User: A tyrosine stands out among the lysines at this site on bacterial osmotically inducible protein C. How does the starting minibinder meet it?

Target: MKVNYETNYMDGMAFEMTLDGHHRLIMDADDQVGGLDRGPRPKQLLISALTGCTGMDVVSILKKMKVEFSGFTIFAQTELTEEHPKTYSKIHLVYAFTGEGLEASMAKIEKAVILSQERYCGVSALLDKVVEVSFEIKLN

Starting binder: RYASLSPRARRALAPLSPRRAEAGLDQVEALVDVDYSEEEMFEAFRFLFLYFYRFHGGDESRPSEEGVDAAAEALAEEYRRLKRERRRRRQ

Model: Every structure and outcome here is computed, so each is plausible but untested by measurement. The tyrosine, target Y120, touches A23 and Q27 on binder helix 2, and F52 and H56 on helix 3. Nearby, target K64 lies against binder Q27, L31, A44, F47 and L48. The loop between those helices meets target K66, while binder Y51 and H56 hydrogen-bond to target D57.

Each mutant is made from the parent, meaning the best binder so far, and compared with it.

User: Do A23L and Y51H together weaken the binder's hold?

Model: Yes, the predicted hold is greatly reduced. In the parent, binder A23 rests against target Y120 and hydrogen-bonds to it through the backbone. Binder Y51 hydrogen-bonds to target D57 and the backbone of M56 and D57. The mutant cannot be placed reliably. The shorter histidine may miss those partners, but leucine could also be responsible.

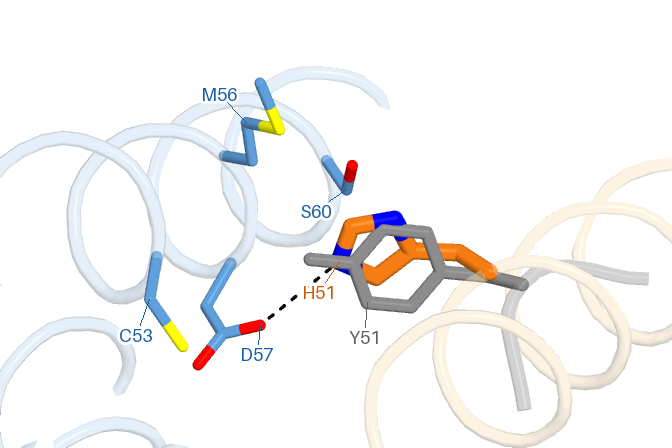
Y51H near target C53, M56, D57 and S60, with the old side chain gray, the new one orange and target residues blue. Dashes in these pictures mark polar contacts in a single prediction; the text goes by what most predictions agree on, which may be fewer bonds.

User: Which binds more strongly, the parent or a mutant with A44S and F55L?

Model: The parent, by a wide predicted margin. Its A44 touches target K64 and its F55 covers target M56, whereas the mutant's position is uncertain. Serine adds polarity and leucine removes a broad aromatic face, so either might spoil nonpolar packing.

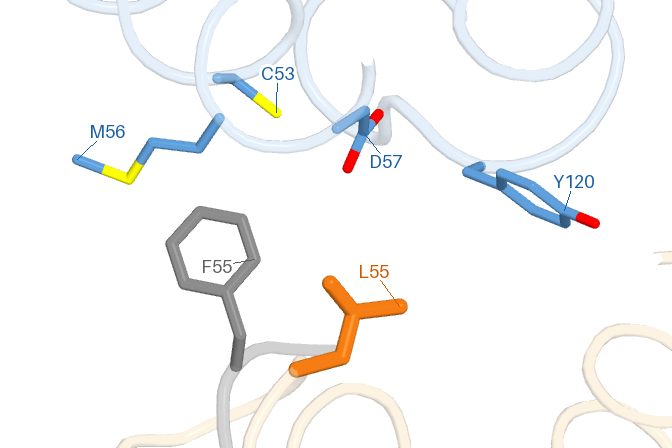
F55L, overlaid on the parent's pose, with target C53, M56, D57 and Y120.

User: Is binding preserved, improved or reduced after H56N?

Model: Sharply reduced, in the prediction. Binder H56 hydrogen-bonds to target D57 and the backbone of Y120, and also leans against that tyrosine. No dependable arrangement emerges with asparagine. It can form hydrogen bonds too, but probably lacks the reach and ring shape to join both partners.

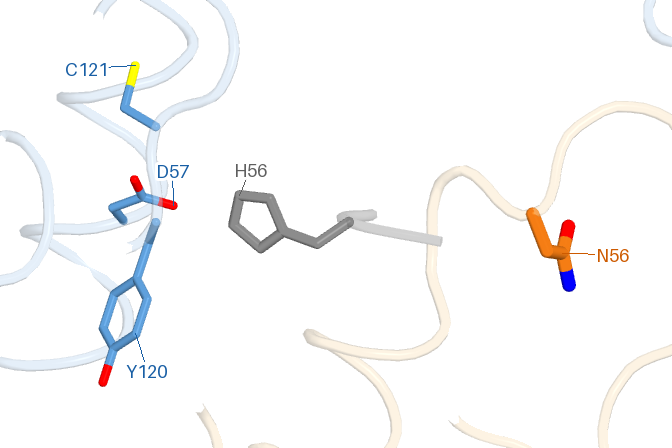
H56N, overlaid on the parent's pose, with target D57, Y120 and C121.

User: Is Y36F with A44I beneficial, detrimental or neutral?

Model: Highly detrimental to modelled binding. Binder Y36 hydrogen-bonds to the backbone of target K64 and lies along K66. Phenylalanine lacks the hydroxyl for that bond, and isoleucine may crowd target K64 where alanine fits. Both explanations are inferences, since the mutant has no trustworthy pose.

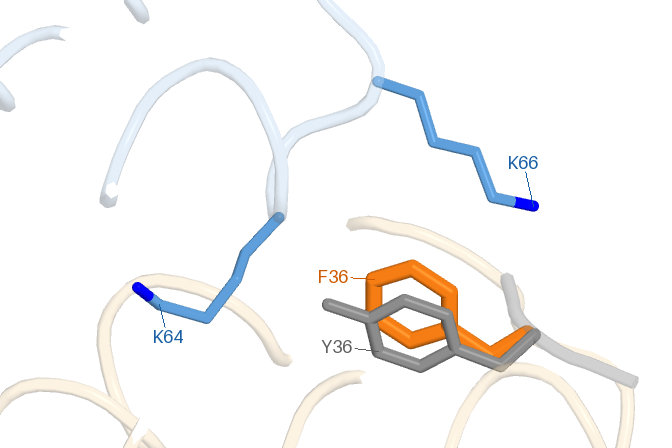
Y36F, overlaid on the parent's pose, with target K64 and K66.

User: What affinity change is expected for D35N with E40P?

Model: A large predicted decrease. Both original residues hold target K66, D35 through a backbone hydrogen bond and E40 through a salt bridge. The mutant's contacts are unresolved. Each mutation removes a negative charge near the lysine, and proline may also distort binder helix 3.

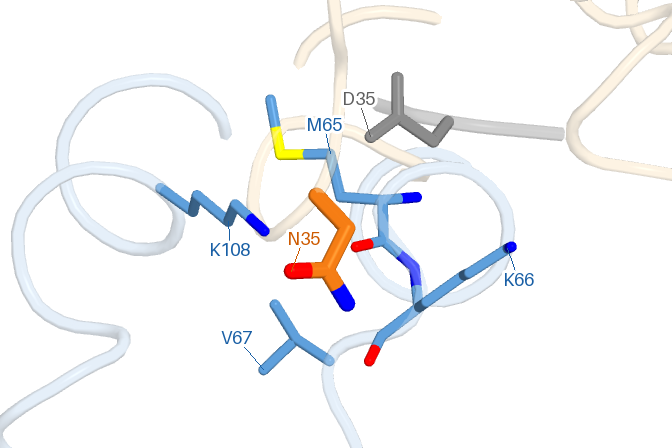
D35N, overlaid on the parent's pose, with target M65, K66, V67 and K108.

User: Does E60G loosen the hold on the target?

Model: Yes, the computed hold is much weaker. Binder E60 sits in a loop against target M1 and V3, and the mutant finds no convincing placement. Glycine removes the side chain and may make the loop more mobile, though these contacts hardly explain so large an effect.

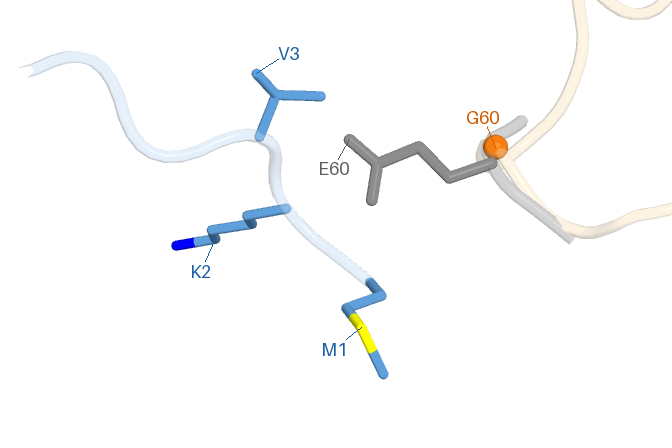
E60G, overlaid on the parent's pose, with target M1, K2 and V3.

User: How does F55V rank against the parent?

Model: The parent is predicted to bind far more strongly. Its F55 ring lies on target M56, while the valine mutant has no reliable fit. Methionine packs well against aromatic rings, and both valine here and leucine in the earlier pair may offer too little surface.

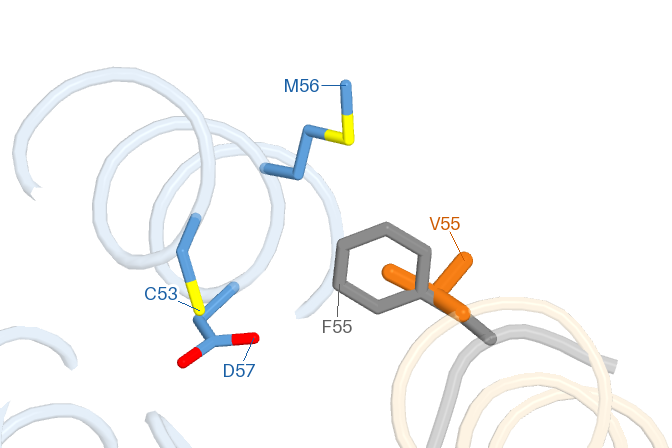
F55V beside target C53, M56 and D57.

User: Does F47E preserve, improve or reduce binding?

Model: It greatly improves predicted binding, and this mutant becomes the parent. Binder F47 lies against target S60 and K64, yet the glutamate makes no lasting contact, and binder H56 loses its hydrogen bond to the backbone of target Y120. The contacts therefore do not explain the gain. Possibly a negative charge suits the neighborhood of target K63 and K64 better than a hydrophobic ring does.

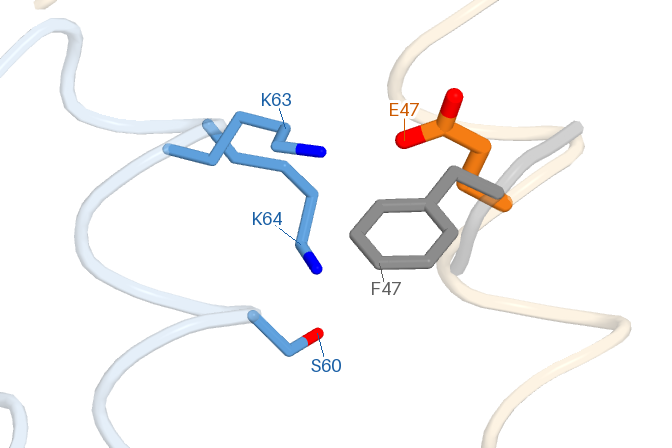
F47E beside target S60, K63 and K64.

User: Which label fits E22Q with Y36H: beneficial, detrimental or neutral?

Model: Detrimental, with a large predicted loss. Binder E22, on helix 2, only grazes target R119, whereas Y36 bonds to the backbone of target K64 and rests on K66. The mutant cannot be positioned with confidence. Histidine may fall short of that backbone, although losing the charge of E22 could matter too.

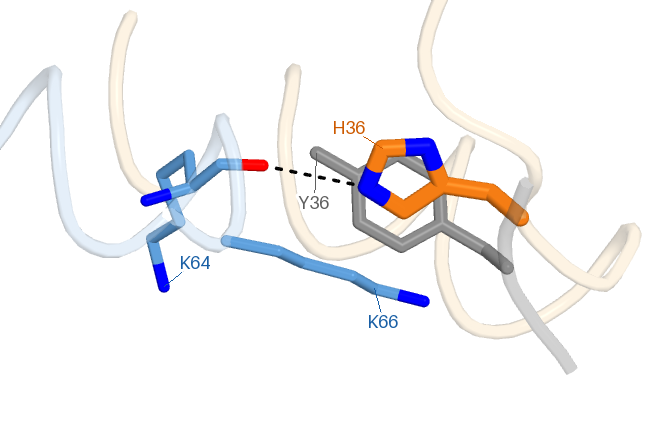
Y36H beside target K64 and K66.

User: How is affinity expected to change with D26I and A44Y?

Model: It is expected to fall steeply. Binder D26 forms a salt bridge with target R119, which isoleucine cannot replace, and tyrosine puts a large ring where A44 meets target K64. Lost charge pairing and crowding are both plausible, but there is no credible mutant pose to inspect.

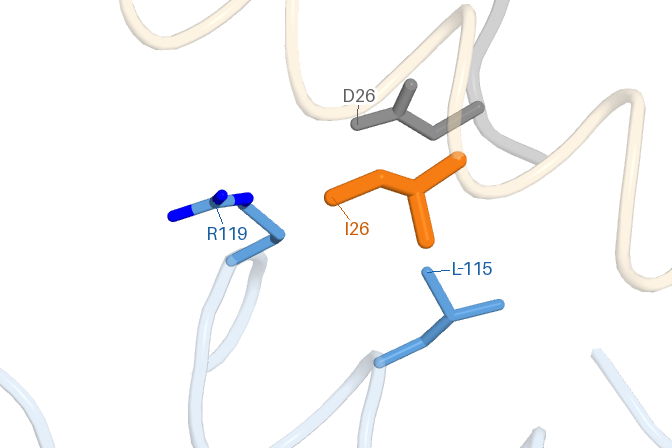
D26I beside target L115 and R119.

User: Do D35Y and E60W reduce the binder's grip?

Model: Yes, the modelled grip is far weaker. In this parent, the backbone of binder D35 bonds to target K66, and E60 just brushes target M1. Where the mutant sits is unclear. Trading acidic loop residues for bulky aromatics might reshape the loops or lessen attraction to this lysine-rich site.

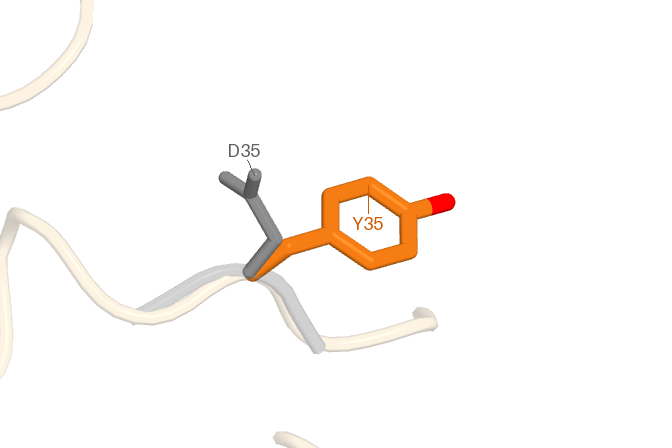
D35Y, with no target residue close enough to be drawn.

User: Between the parent and E40W with A44N, which binds more strongly?

Model: The parent, by far, according to the prediction. Binder E40 pairs with target K66 and A44 touches target K64, while the mutant has no well-defined interface. Tryptophan cannot keep the salt bridge, and asparagine may be too large or polar for alanine's place.

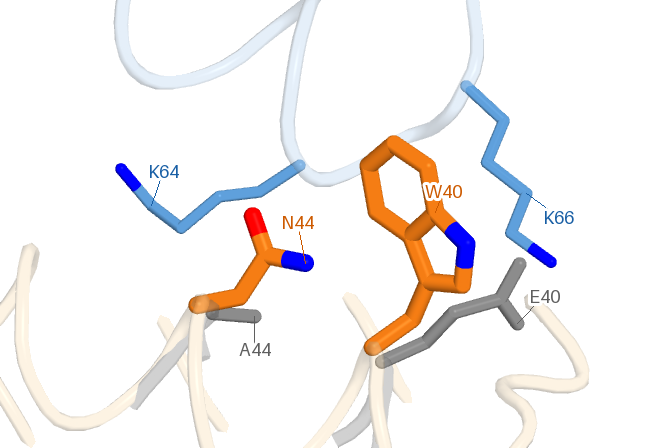
E40W and A44N, overlaid on the parent's pose, with target K64 and K66.

User: Is binding preserved, improved or reduced with A23I and Q27Y?

Model: Predicted binding is greatly reduced. Binder I23 keeps alanine's backbone hydrogen bond and packing with target Y120. The parent's Q27 hydrogen-bonds to both target K64 and Y120, but Y27 merely rests against Y120, and binder E47 now touches K64. The lost bonds are a likely cause, though the isoleucine may contribute.

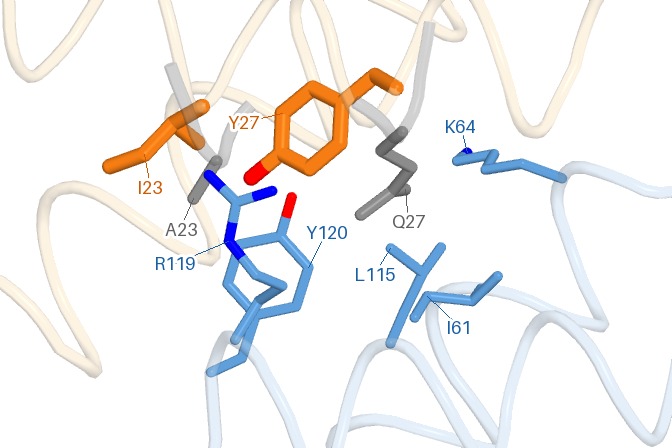
Q27Y and A23I among target I61, K64, L115, R119 and Y120.

User: Is Q27I alone beneficial, detrimental or neutral?

Model: Detrimental to computed binding. Isoleucine still touches target Y120 but gives up glutamine's packing on K64 and its hydrogen bonds to both. Binder G24 gains a backbone bond to target Y120 and binder E47 settles against K64, apparently without compensating. This suggests that position 27 needs a polar tip.

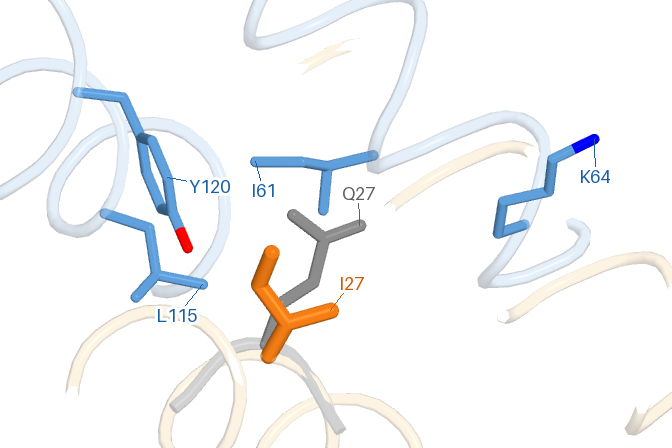
Q27I among target I61, K64, L115 and Y120.

User: What is the expected affinity change for A23E with L48Y?

Model: A large decrease is predicted. Binder E23 retains alanine's contacts with target Y120. Binder L48 lies against target K64, but Y48 meets Y120 instead, and binder Q27 loses its hold on K64. Binder Y51 gains packing on target M56, and F52 on target D57 and S60. The larger ring may rearrange the interface at the expense of K64, but its effect is not isolated.

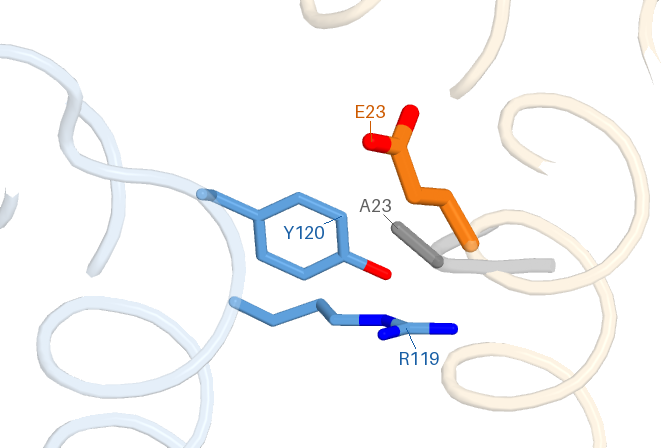
A23E beside target R119 and Y120.

User: Do Q27E and F52Q weaken the hold?

Model: No, the predicted hold becomes firmer, and both join F47E in the new parent. Binder E27 turns the hydrogen bond with target K64 into a salt bridge, still bonds to Y120, and touches L115. Binder Q52 keeps phenylalanine's packing on target Y120 and adds a hydrogen bond.

Elsewhere, binder E47 forms a salt bridge with target K63, and H56 regains its bond to the backbone of target Y120, while A23 loses its backbone bond to that tyrosine. Better polar pairing probably explains the gain, but neither mutation can take the credit alone.

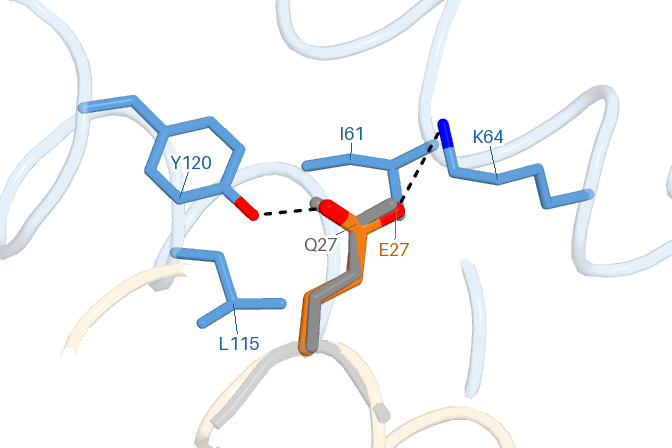
Q27E among target I61, K64, L115 and Y120.

User: Which ranks higher for binding, E47K or this parent?

Model: The parent is predicted to bind more strongly. The salt bridge from binder E47 to target K63 disappears, and lysine finds no stable partner, although binder E60 gains contact with target M1. Repulsion from the target's lysines would fit, as glutamate fares better here than either lysine or phenylalanine.

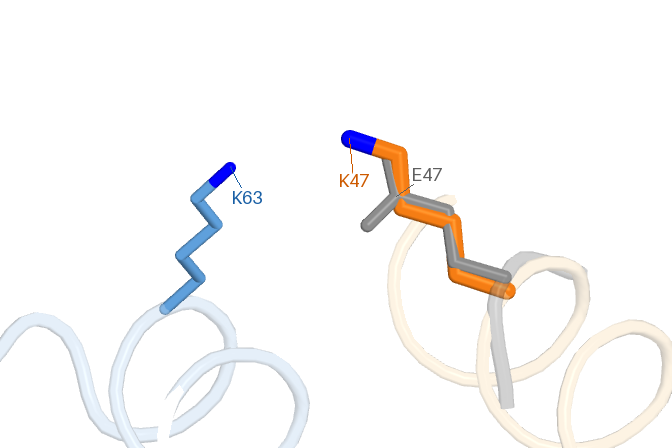
E47K beside target K63.

User: Does E27D leave binding preserved, improved or reduced?

Model: Greatly reduced, as modelled. Binder E27 links target K64 and Y120 while touching L115, but aspartate yields no reliable complex. The charge is the same and the side chain is one carbon shorter, so reach appears to matter.

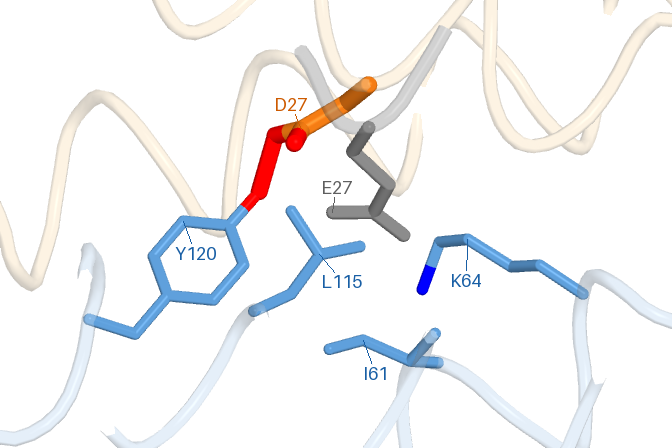
E27D among target I61, K64, L115 and Y120.

User: Which design is best overall, and what does this target want from a binder?

Model: The best carries Q27E, F47E and F52Q. It is predicted to bind far better than the start, with a confidently modelled interface.

Final binder: RYASLSPRARRALAPLSPRRAEAGLDEVEALVDVDYSEEEMFEAFRELFLYQYRFHGGDESRPSEEGVDAAAEALAEEYRRLKRERRRRRQ

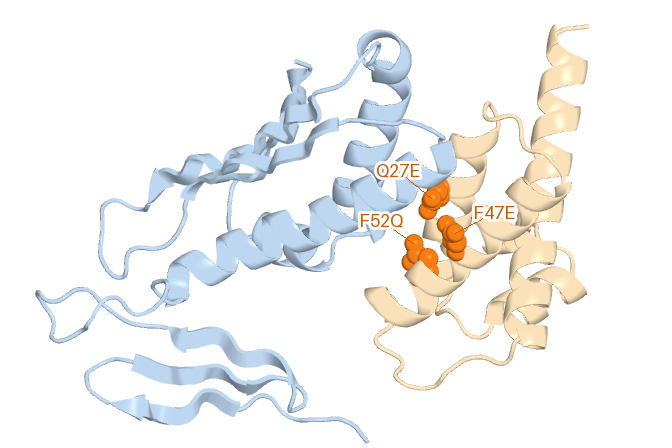
The final complex, with the target pale blue, the binder pale orange and side chains that differ from the start as orange spheres.

The predictions favor acidic side chains facing the target's positive charges: binder D26 with R119, E27 with K64, E40 with K66 and E47 with K63. Single mutations give the clearest support for an acid at position 47 and for a polar side chain at 27 long enough to reach both target K64 and Y120.

Around target Y120, they favor groups that both pack and hydrogen-bond, namely binder E27, Q52 and H56, though Q52 appears only alongside E27. Aromatic residues carry the flanks, with binder F55 on target M56, Y51 at target D57, and Y36 at the backbone of target K64. The case for those two tyrosines, for a small A44 and for L48 rests on paired mutations and is less certain.

The predictions argue against shortening binder E27, H56 or F55, putting a hydrophobic residue at 27 or a positive one at 47, and replacing the loop's E60 with glycine.